Side-chain substitutions in a nanobody against Daphnia replication protein A 14 kDa subunit

The target is the 14 kDa subunit of replication protein A from Daphnia, the smallest member of a complex that binds single-stranded DNA. The binder is a 115-residue nanobody. All structures and binding outcomes here are computed predictions, and none has been measured experimentally.

Target sequence: MQYPVKSSIRVIGTMLLAREYDNKDVCIMGYPQEVASNGRQFLLKTTDQKNIQVVLSQPIGEHLDGMVQVRGKFDGQRIQAESYNLLLPELTGDFDDNTYNEAVKFLSK

Starting nanobody: QVQLVESGGGLVQAGGSLRLSCAASGFTSPIEVAYWYRQAPGKEREWVAAINLVSGYIEYADSVKGRFTISRDNAKNTVYLQMNSLKPEDTAVYYCYVLAFLIYWGQGTQVTVSA

The predicted pose of the binder on its target:
């Protein structure tokens, strides 16, 4: 028997900025920017071009080149991240941010 | 290895029916949203139908309401598009898109509706 993975709500930047997901476990895609010197924070440029701060419980152990998926609790200002996945280039080579954003908005319905 | 395989396209006379299938394999995450796009030659891609597999909410483009039905078979990890009362204007390549871990799409299947 496989235990269920902790659920998280897939969101995009505009959904977080609309304050509809405060204190919810969220899953968001984007491109890391401005990694802090201690490796415990970075700015995520979301697929819909918003900037969301991500806070990590442990320092980043790798270069964040490319798209990442972040899972964590949105505290109303920042994502308190439980995990992140750096995505393989072959998975993201044909990634269409606009199509993804529309699918995520539809998922909220 | 994640794979989407579209099938069920073909040539049909106006008024006829086709059922498109989008079979998903290799997914380790549940599919959360599925939808069908279509693209006719020289036209922009147009969404046709979408299903939120988490909530069960379904939406159709106005041009296909009442004629097309999107559905799923979770046991087979397959999404369907039942197309009835087909018109020449429905001629297009139909693409299946799914949101799971990432967004994935197939190669498309040609639907041609003759007068």
């Amino acid at each position: 028997m496989q235990y269920p993975v902790k659920s998280s709500i897939r969101v995009i930047g505009t959904m977080l900025l609309a304050r509809e997901y405060d204190n919810k476990d969220v899953c968001i895609m984007g491109y890391p920017q401005e990694v802090a010197s201690n490796g415990r924070q970075f700015l995520l440029k979301t697929t819909d071009q918003k900037n969301i701060q991500v806070v990590l419980s442990q320092p980043i152990g790798e270069h964040l080149d490319g798209m990442v998926q972040v899972r964590g609790k949105f505290d109303g200002q920042r994502i308190q991240a439980e995990s992140y996945n750096l995505l393989l280039p072959e998975l993201t080579g044909d990634f269409d941010d606009n199509t993804y954003n529309e699918a995520v908005k539809f998922l909220s319905k | 290895q994640v794979q989407l395989v579209e099938s069920g396209g073909g040539l049909v006379q106006a008024g006829g029916s086709l059922r498109l299938s989008c079979a998903a394999s290799g997914f380790t995450s549940p599919i959360e949203v599925a939808y069908w796009y279509r693209q006719a030659p020289g036209k922009e891609r147009e969404w046709v139908a979408a299903i939120n597999l988490v909530s069960g909410y379904i939406e159709y483009a106005d041009s296909v309401k009442g004629r097309f039905t999107i559905s799923r078979d979770n046991a087979k990890n397959t999404v369907y598009l039942q197309m009835n009362s087909l018109k020449p204007e429905d001629t297009a390549v139909y693409y299946c898109y799914v949101l799971a871990f990432l967004i994935y799409w197939g190669q498309g299947t040609q639907v041609t509706v003759s007068a």

The site on the target comprises a helical surface bearing Thr99, Tyr100, Ala103, Phe106 and Leu107, strand residues including Met29 and Gln69, and loop residues including Arg10, Asp94, Phe95 and Lys109. Numbering is sequential along each chain and follows no antibody scheme. Each candidate is made from the baseline, the best design so far, and is compared with it. Substitutions are always in the binder.

The first candidate combines p.Ser55Arg in CDR2 with p.Leu99Ile in CDR3. Ser55 hydrogen-bonds to the backbone of target Lys109, while Leu99 rests against target Arg10, Tyr100, Ala103 and Val104. With both substitutions, predicted binding goes down, and the baseline stands. No reliable complex emerges, so new contacts cannot be assigned. Arginine may be unwelcome beside a lysine, or isoleucine may branch too near the backbone to fit the helix.

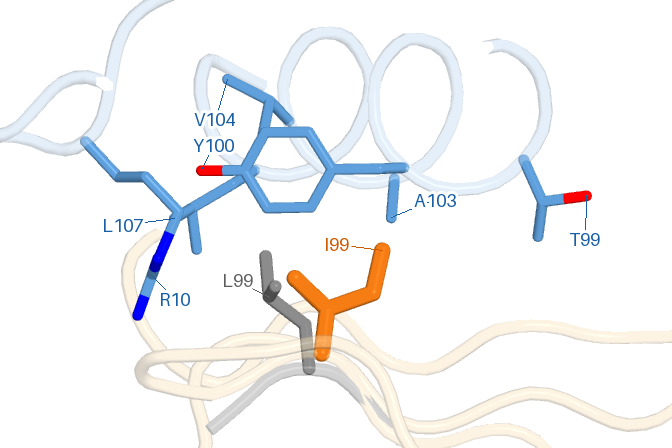
The p.Leu99Ile variant is overlaid on the baseline pose near target Arg10, Tyr100, Ala103 and Val104, with the old side chain gray, the new one orange and target residues blue. In every panel, a dashed line is a polar contact in that particular model; the discussion ignores those that don't recur across predictions.

The next candidate carries p.Ala50Leu and p.Ser55Glu, both in CDR2. Ala50 lies against target Phe106, and Ser55 bonds to the target backbone at Lys109. The binder is expected to bind far less tightly, and the pair is dropped. Its placement is uncertain. Leucine could crowd the phenylalanine ring, although the glutamate cannot be excluded as a cause.

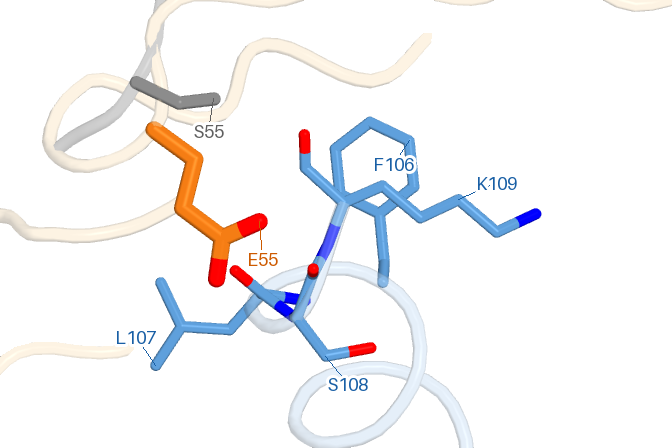
The p.Ser55Glu variant is overlaid on the baseline pose beside target Phe106, Leu107, Ser108 and Lys109.

Another candidate pairs p.Ala50Leu with p.Val33Ile in CDR1. Both original residues touch target Phe106, and Val33 also reaches target Leu107. The pair makes for a much worse binder in the prediction and is discarded. Again no dependable pose results. Both substitutions add bulk around the same ring, which suggests that space there is limited.

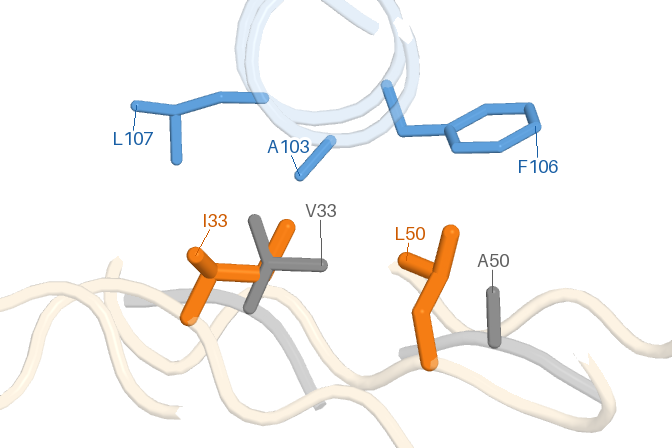
Substitutions p.Val33Ile and p.Ala50Leu are shown with target Ala103, Phe106 and Leu107.

The substitution p.Tyr97His changes a CDR3 residue that leans on target Thr99. This binder is predicted to outbind the baseline and replaces it. Histidine keeps the threonine contact, while binder Trp105 loses its contact with target Asp94. A smaller polar ring may suit the threonine in this setting, but the contacts do not explain the gain.

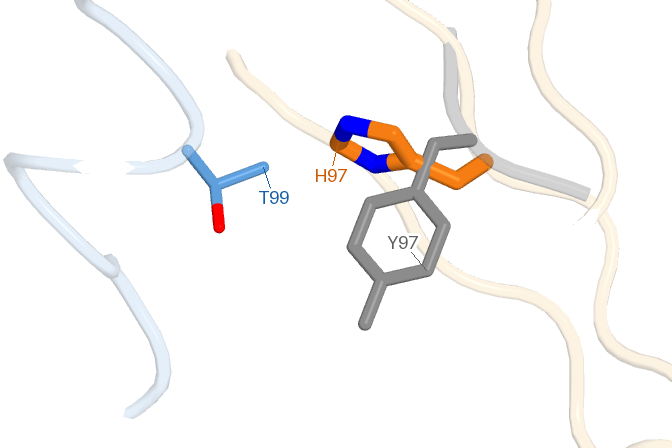
Substitution p.Tyr97His is shown beside target Thr99.

With His97 in place, p.Ile103Tyr alters a CDR3 side chain that sits against target Phe95 and Tyr100. The candidate is likely a looser binder than the baseline and is not kept. Tyrosine retains both aromatic partners and extends to target Thr99. Binder Tyr37 also reaches that threonine, while His97 loses it, so the larger ring may disturb the neighboring packing in this background.

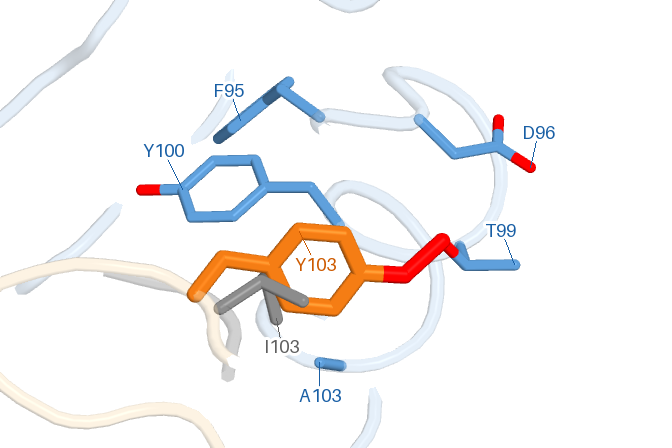
Substitution p.Ile103Tyr is shown among target Phe95, Asp96, Thr99, Tyr100 and Ala103.

The following candidate joins p.Ser55Asn to p.Ala100Tyr in CDR3. Ser55 bonds to the backbone of target Lys109, and Ala100 uses its own backbone to bond to target Arg10. Predicted affinity is diminished, leaving the baseline unchanged. Both bonds survive, and binder Leu99 and Phe101 gain contacts with target Val104 and Asn85, respectively. However, binder Asn52 loses its bond to the backbone of target Phe106. The tyrosine ring finds no partner of its own and may add bulk without benefit.

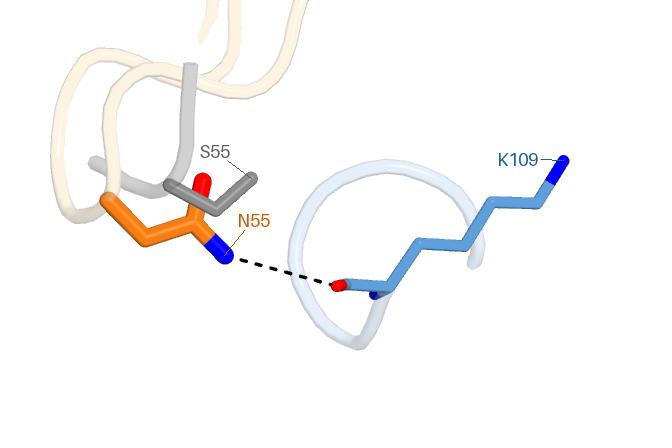
Substitution p.Ser55Asn is shown next to target Lys109.

Next, p.Glu32Asp in CDR1 accompanies p.Ala100Gln. Glu32 forms a salt bridge with target Arg10 and touches target Leu107, while the Ala100 backbone bonds to the same arginine. With these substitutions, modelled binding falls steeply, and neither is retained. Asp32 still meets the leucine but forms no salt bridge, and Gln100 only grazes the arginine. Aspartate, one carbon shorter than glutamate, plausibly cannot reach. Losing both holds on Arg10 probably accounts for the decline.

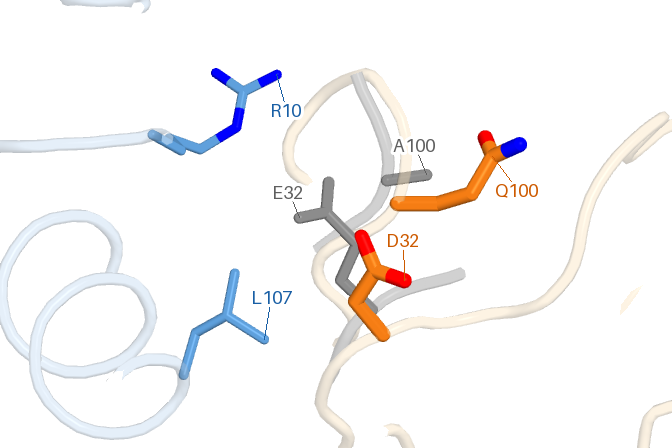
Substitutions p.Glu32Asp and p.Ala100Gln are shown with target Arg10 and Leu107.

A further candidate combines p.Asn52Val in CDR2 with p.Leu99Trp. Asn52 lies against target Phe106 and Leu107 and hydrogen-bonds to their backbone. Leu99 contacts target Arg10, Tyr100 and Ala103. The binder is expected to hold the target far less tightly and is set aside. No trustworthy arrangement is found. Tryptophan may be too large for the space against the helix, and valine has no side-chain group for hydrogen bonding.

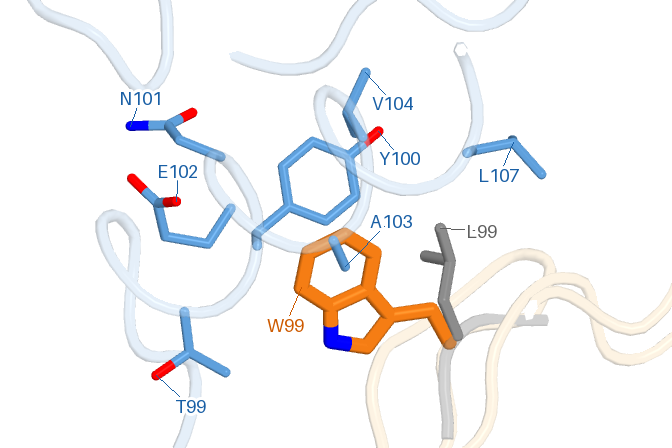
The p.Leu99Trp variant is overlaid on the baseline pose near target Thr99, Tyr100, Ala103, Val104 and Leu107.

The pair p.Thr28Ser and p.Leu99Gly changes a CDR1 residue with no consistent target contact, along with the leucine against target Arg10, Tyr100 and Ala103. It makes for a far worse predicted binder and is not carried forward. The pose is again unresolved. Glycine is the likelier cause, since it removes a hydrophobic side chain from the interface and makes CDR3 more flexible.

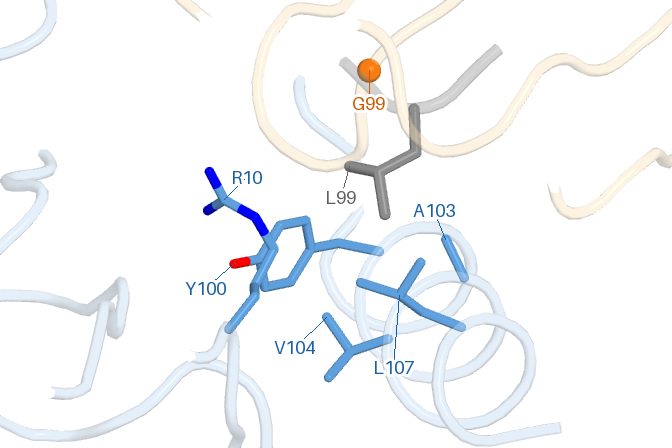
Substitution p.Leu99Gly is shown with target Arg10, Tyr100, Ala103, Val104 and Leu107.

Another candidate carries p.Val33Asn with p.Glu59Gly in CDR2. Val33 touches target Phe106 and Leu107, while Glu59 touches that phenylalanine and forms a salt bridge with target Lys109. This binder is predicted to underperform the baseline by a wide margin and is dropped. It cannot be placed with confidence. A polar amide against hydrophobic residues and the removal of a charge pair could each contribute.

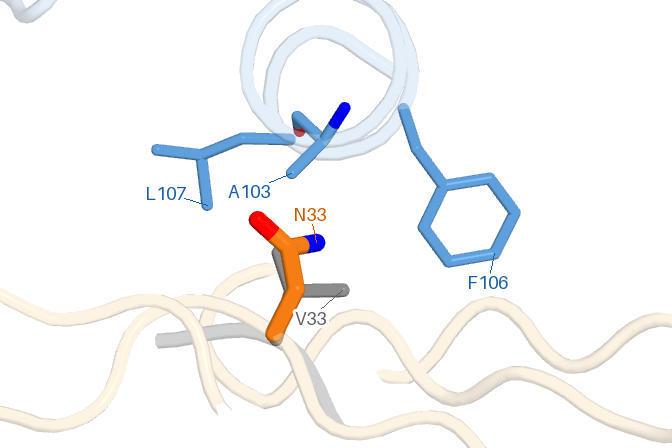
The p.Val33Asn variant is overlaid on the baseline pose beside target Ala103, Phe106 and Leu107.

The next pair is p.Thr28Ile and p.Asn52Ser. Thr28 has no stable target partner, whereas Asn52 both packs against and hydrogen-bonds to target Phe106 and Leu107. The candidate is likely tighter than the baseline, and both substitutions are carried forward. Ile28 also lacks a steady contact, and Ser52 only brushes the two helix residues. Binder Glu32 gains packing against target Arg10 and binder Trp105 against target Thr99, while Ser55 loses its bond to target Lys109. A smaller residue at 52 may let the binder settle differently, but neither substitution is tested alone.

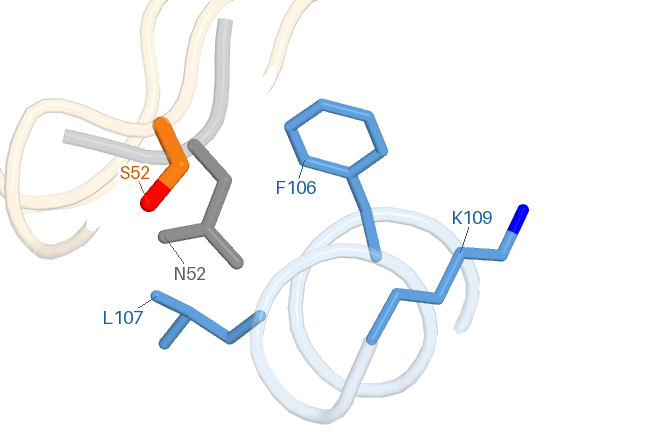
Substitution p.Asn52Ser is shown with target Phe106, Leu107 and Lys109.

On this baseline, p.Tyr57His in CDR2 is combined with p.Ile103Tyr. Tyr57 rests on target Phe106 and Lys109, and Ile103 on target Phe95, Asp96 and Tyr100. Predicted affinity is greatly diminished, so the baseline stays. His57 keeps both partners, and Tyr103 retains the aromatic contacts and bonds to the backbone of target Asp96. Elsewhere, binder Tyr35 loses a bond to the backbone of target Glu102, and binder Leu99 and Leu102 lose contact with target Ala103 and Phe95, respectively. These scattered losses suggest a poorer overall fit.

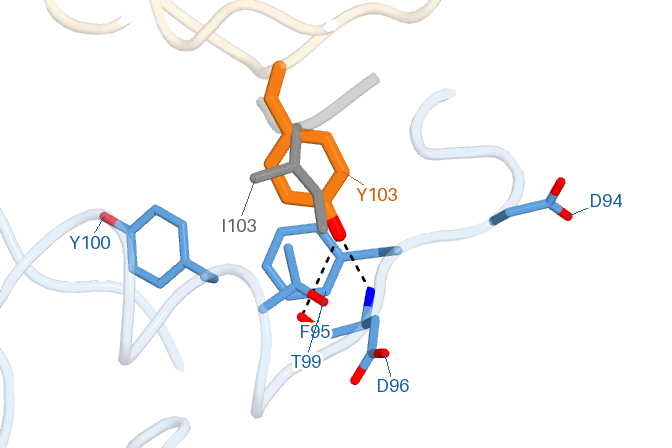
Substitution p.Ile103Tyr is shown among target Asp94, Phe95, Asp96, Thr99 and Tyr100.

The following candidate pairs p.Ile103Tyr with p.His97Tyr, which restores the starting residue. His97 now hydrogen-bonds to target Thr99 as well as touching it, and Ile103 contacts target Phe95, Asp96 and Tyr100. With both substitutions, predicted binding goes up, and this becomes the baseline. Tyr97 stays against the threonine, while Tyr103 lies against target Asp94 and Phe95 and hydrogen-bonds to the aspartate. Binder Tyr35 gains contact with target Phe106, and binder Phe101 with target Gln69 and Asn85, although packing against target Arg10, Leu87 and Leu91 is reduced. Both earlier Tyr103 candidates contain His97, so the value of this tyrosine may depend on its neighbor at 97.

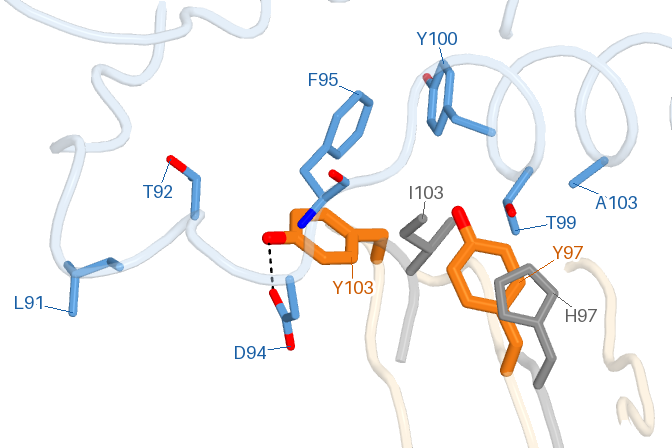
Substitutions p.Ile103Tyr and p.His97Tyr are shown with target Asp94, Phe95, Thr99, Tyr100 and Ala103.

The single substitution p.Val33Ala shortens a side chain that now touches target Phe106. The binder is expected to bind more tightly, and Ala33 is retained. Alanine makes only a glancing contact with target Leu107. However, binder Ser52 now packs against target Phe106, and the hydrogen bond from binder Tyr35 moves from the backbone of target Glu102 to that of Ala103. Less bulk may let these neighbors approach the helix, consistent with the poor showing of the pairs containing larger residues at 33.

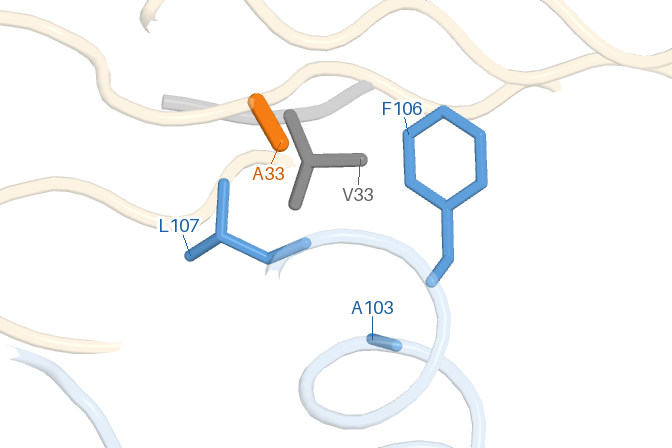
Substitution p.Val33Ala is shown with target Ala103, Phe106 and Leu107.

The substitution p.Tyr103Ser removes a ring that contacts target Met29, Asp94 and Phe95 and hydrogen-bonds to the aspartate. It makes for a worse binder in the prediction and is not adopted. Serine scarcely reaches target Phe95 and Tyr100, and binder Trp105 loses its packing and backbone bond with target Asp94. New contacts from binder Leu99 to target Val104 and binder Phe101 to target Leu87 apparently do not compensate. Serine keeps a hydroxyl but probably lacks the necessary reach and surface.

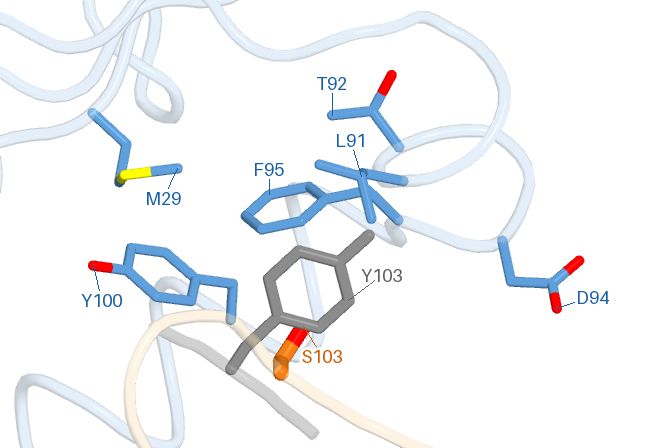
Substitution p.Tyr103Ser is shown with target Met29, Leu91, Asp94, Phe95 and Tyr100.

The substitution p.Tyr103Lys replaces the same ring, set against target Met29, Asp94 and Phe95, with a flexible charged chain. This binder is predicted to underperform the baseline greatly and is discarded. Lysine forms a salt bridge with target Asp94, bonds to its backbone and touches target Phe95. Nevertheless, the contact with target Met29 disappears, and binder Trp105 again loses the aspartate. The charge pair seems unable to replace a ring that both packs against the target and may help position the tryptophan.

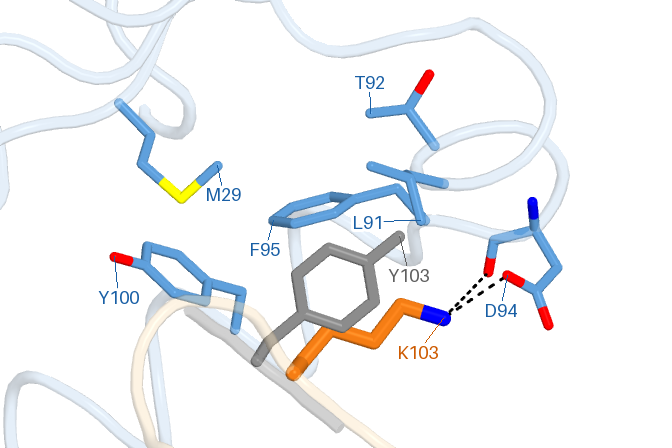
Substitution p.Tyr103Lys is shown with target Met29, Leu91, Asp94, Phe95 and Tyr100.

The best design overall carries p.Thr28Ile, p.Val33Ala, p.Asn52Ser and p.Ile103Tyr, with position 97 back at tyrosine. It is predicted to bind far better than the starting nanobody, with a confidently modelled interface.

Final nanobody: QVQLVESGGGLVQAGGSLRLSCAASGFISPIEAAYWYRQAPGKEREWVAAISLVSGYIEYADSVKGRFTISRDNAKNTVYLQMNSLKPEDTAVYYCYVLAFLYYWGQGTQVTVSA

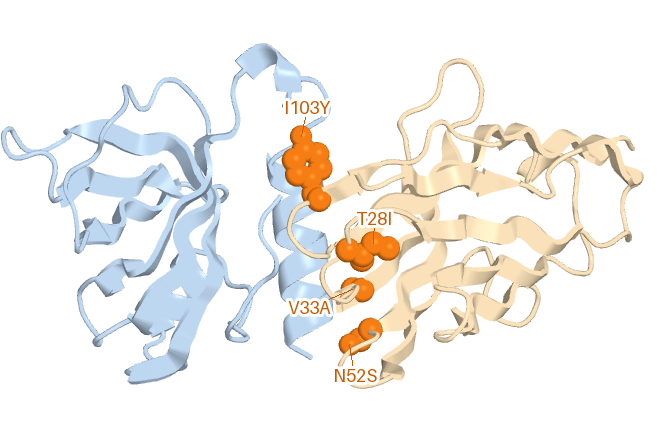
The whole final complex is shown with the target pale blue, the binder pale orange and side chains that differ from the start as orange spheres.

The predictions favor small binder residues around target Phe106, namely Ala33, Ala50 and Ser52, flanked by the rings of Tyr35 and Tyr57. They favor glutamates at binder positions 32 and 59, long enough to pair with target Arg10 and Lys109. In CDR3, they favor Leu99 against the target helix, with Ala100 and Phe101 presenting backbone hydrogen bonds to target Arg10. Alongside Tyr97, an aromatic ring with a hydroxyl at binder position 103 suits target Met29, Asp94 and Phe95, with binder Trp105 also engaging the aspartate.

The predictions disfavor serine or lysine at binder position 103, even when lysine adds a salt bridge. Added bulk at 33, 50 or 100, replacement of Leu99 and shortening of either glutamate also appear best avoided, although that evidence comes only from paired substitutions.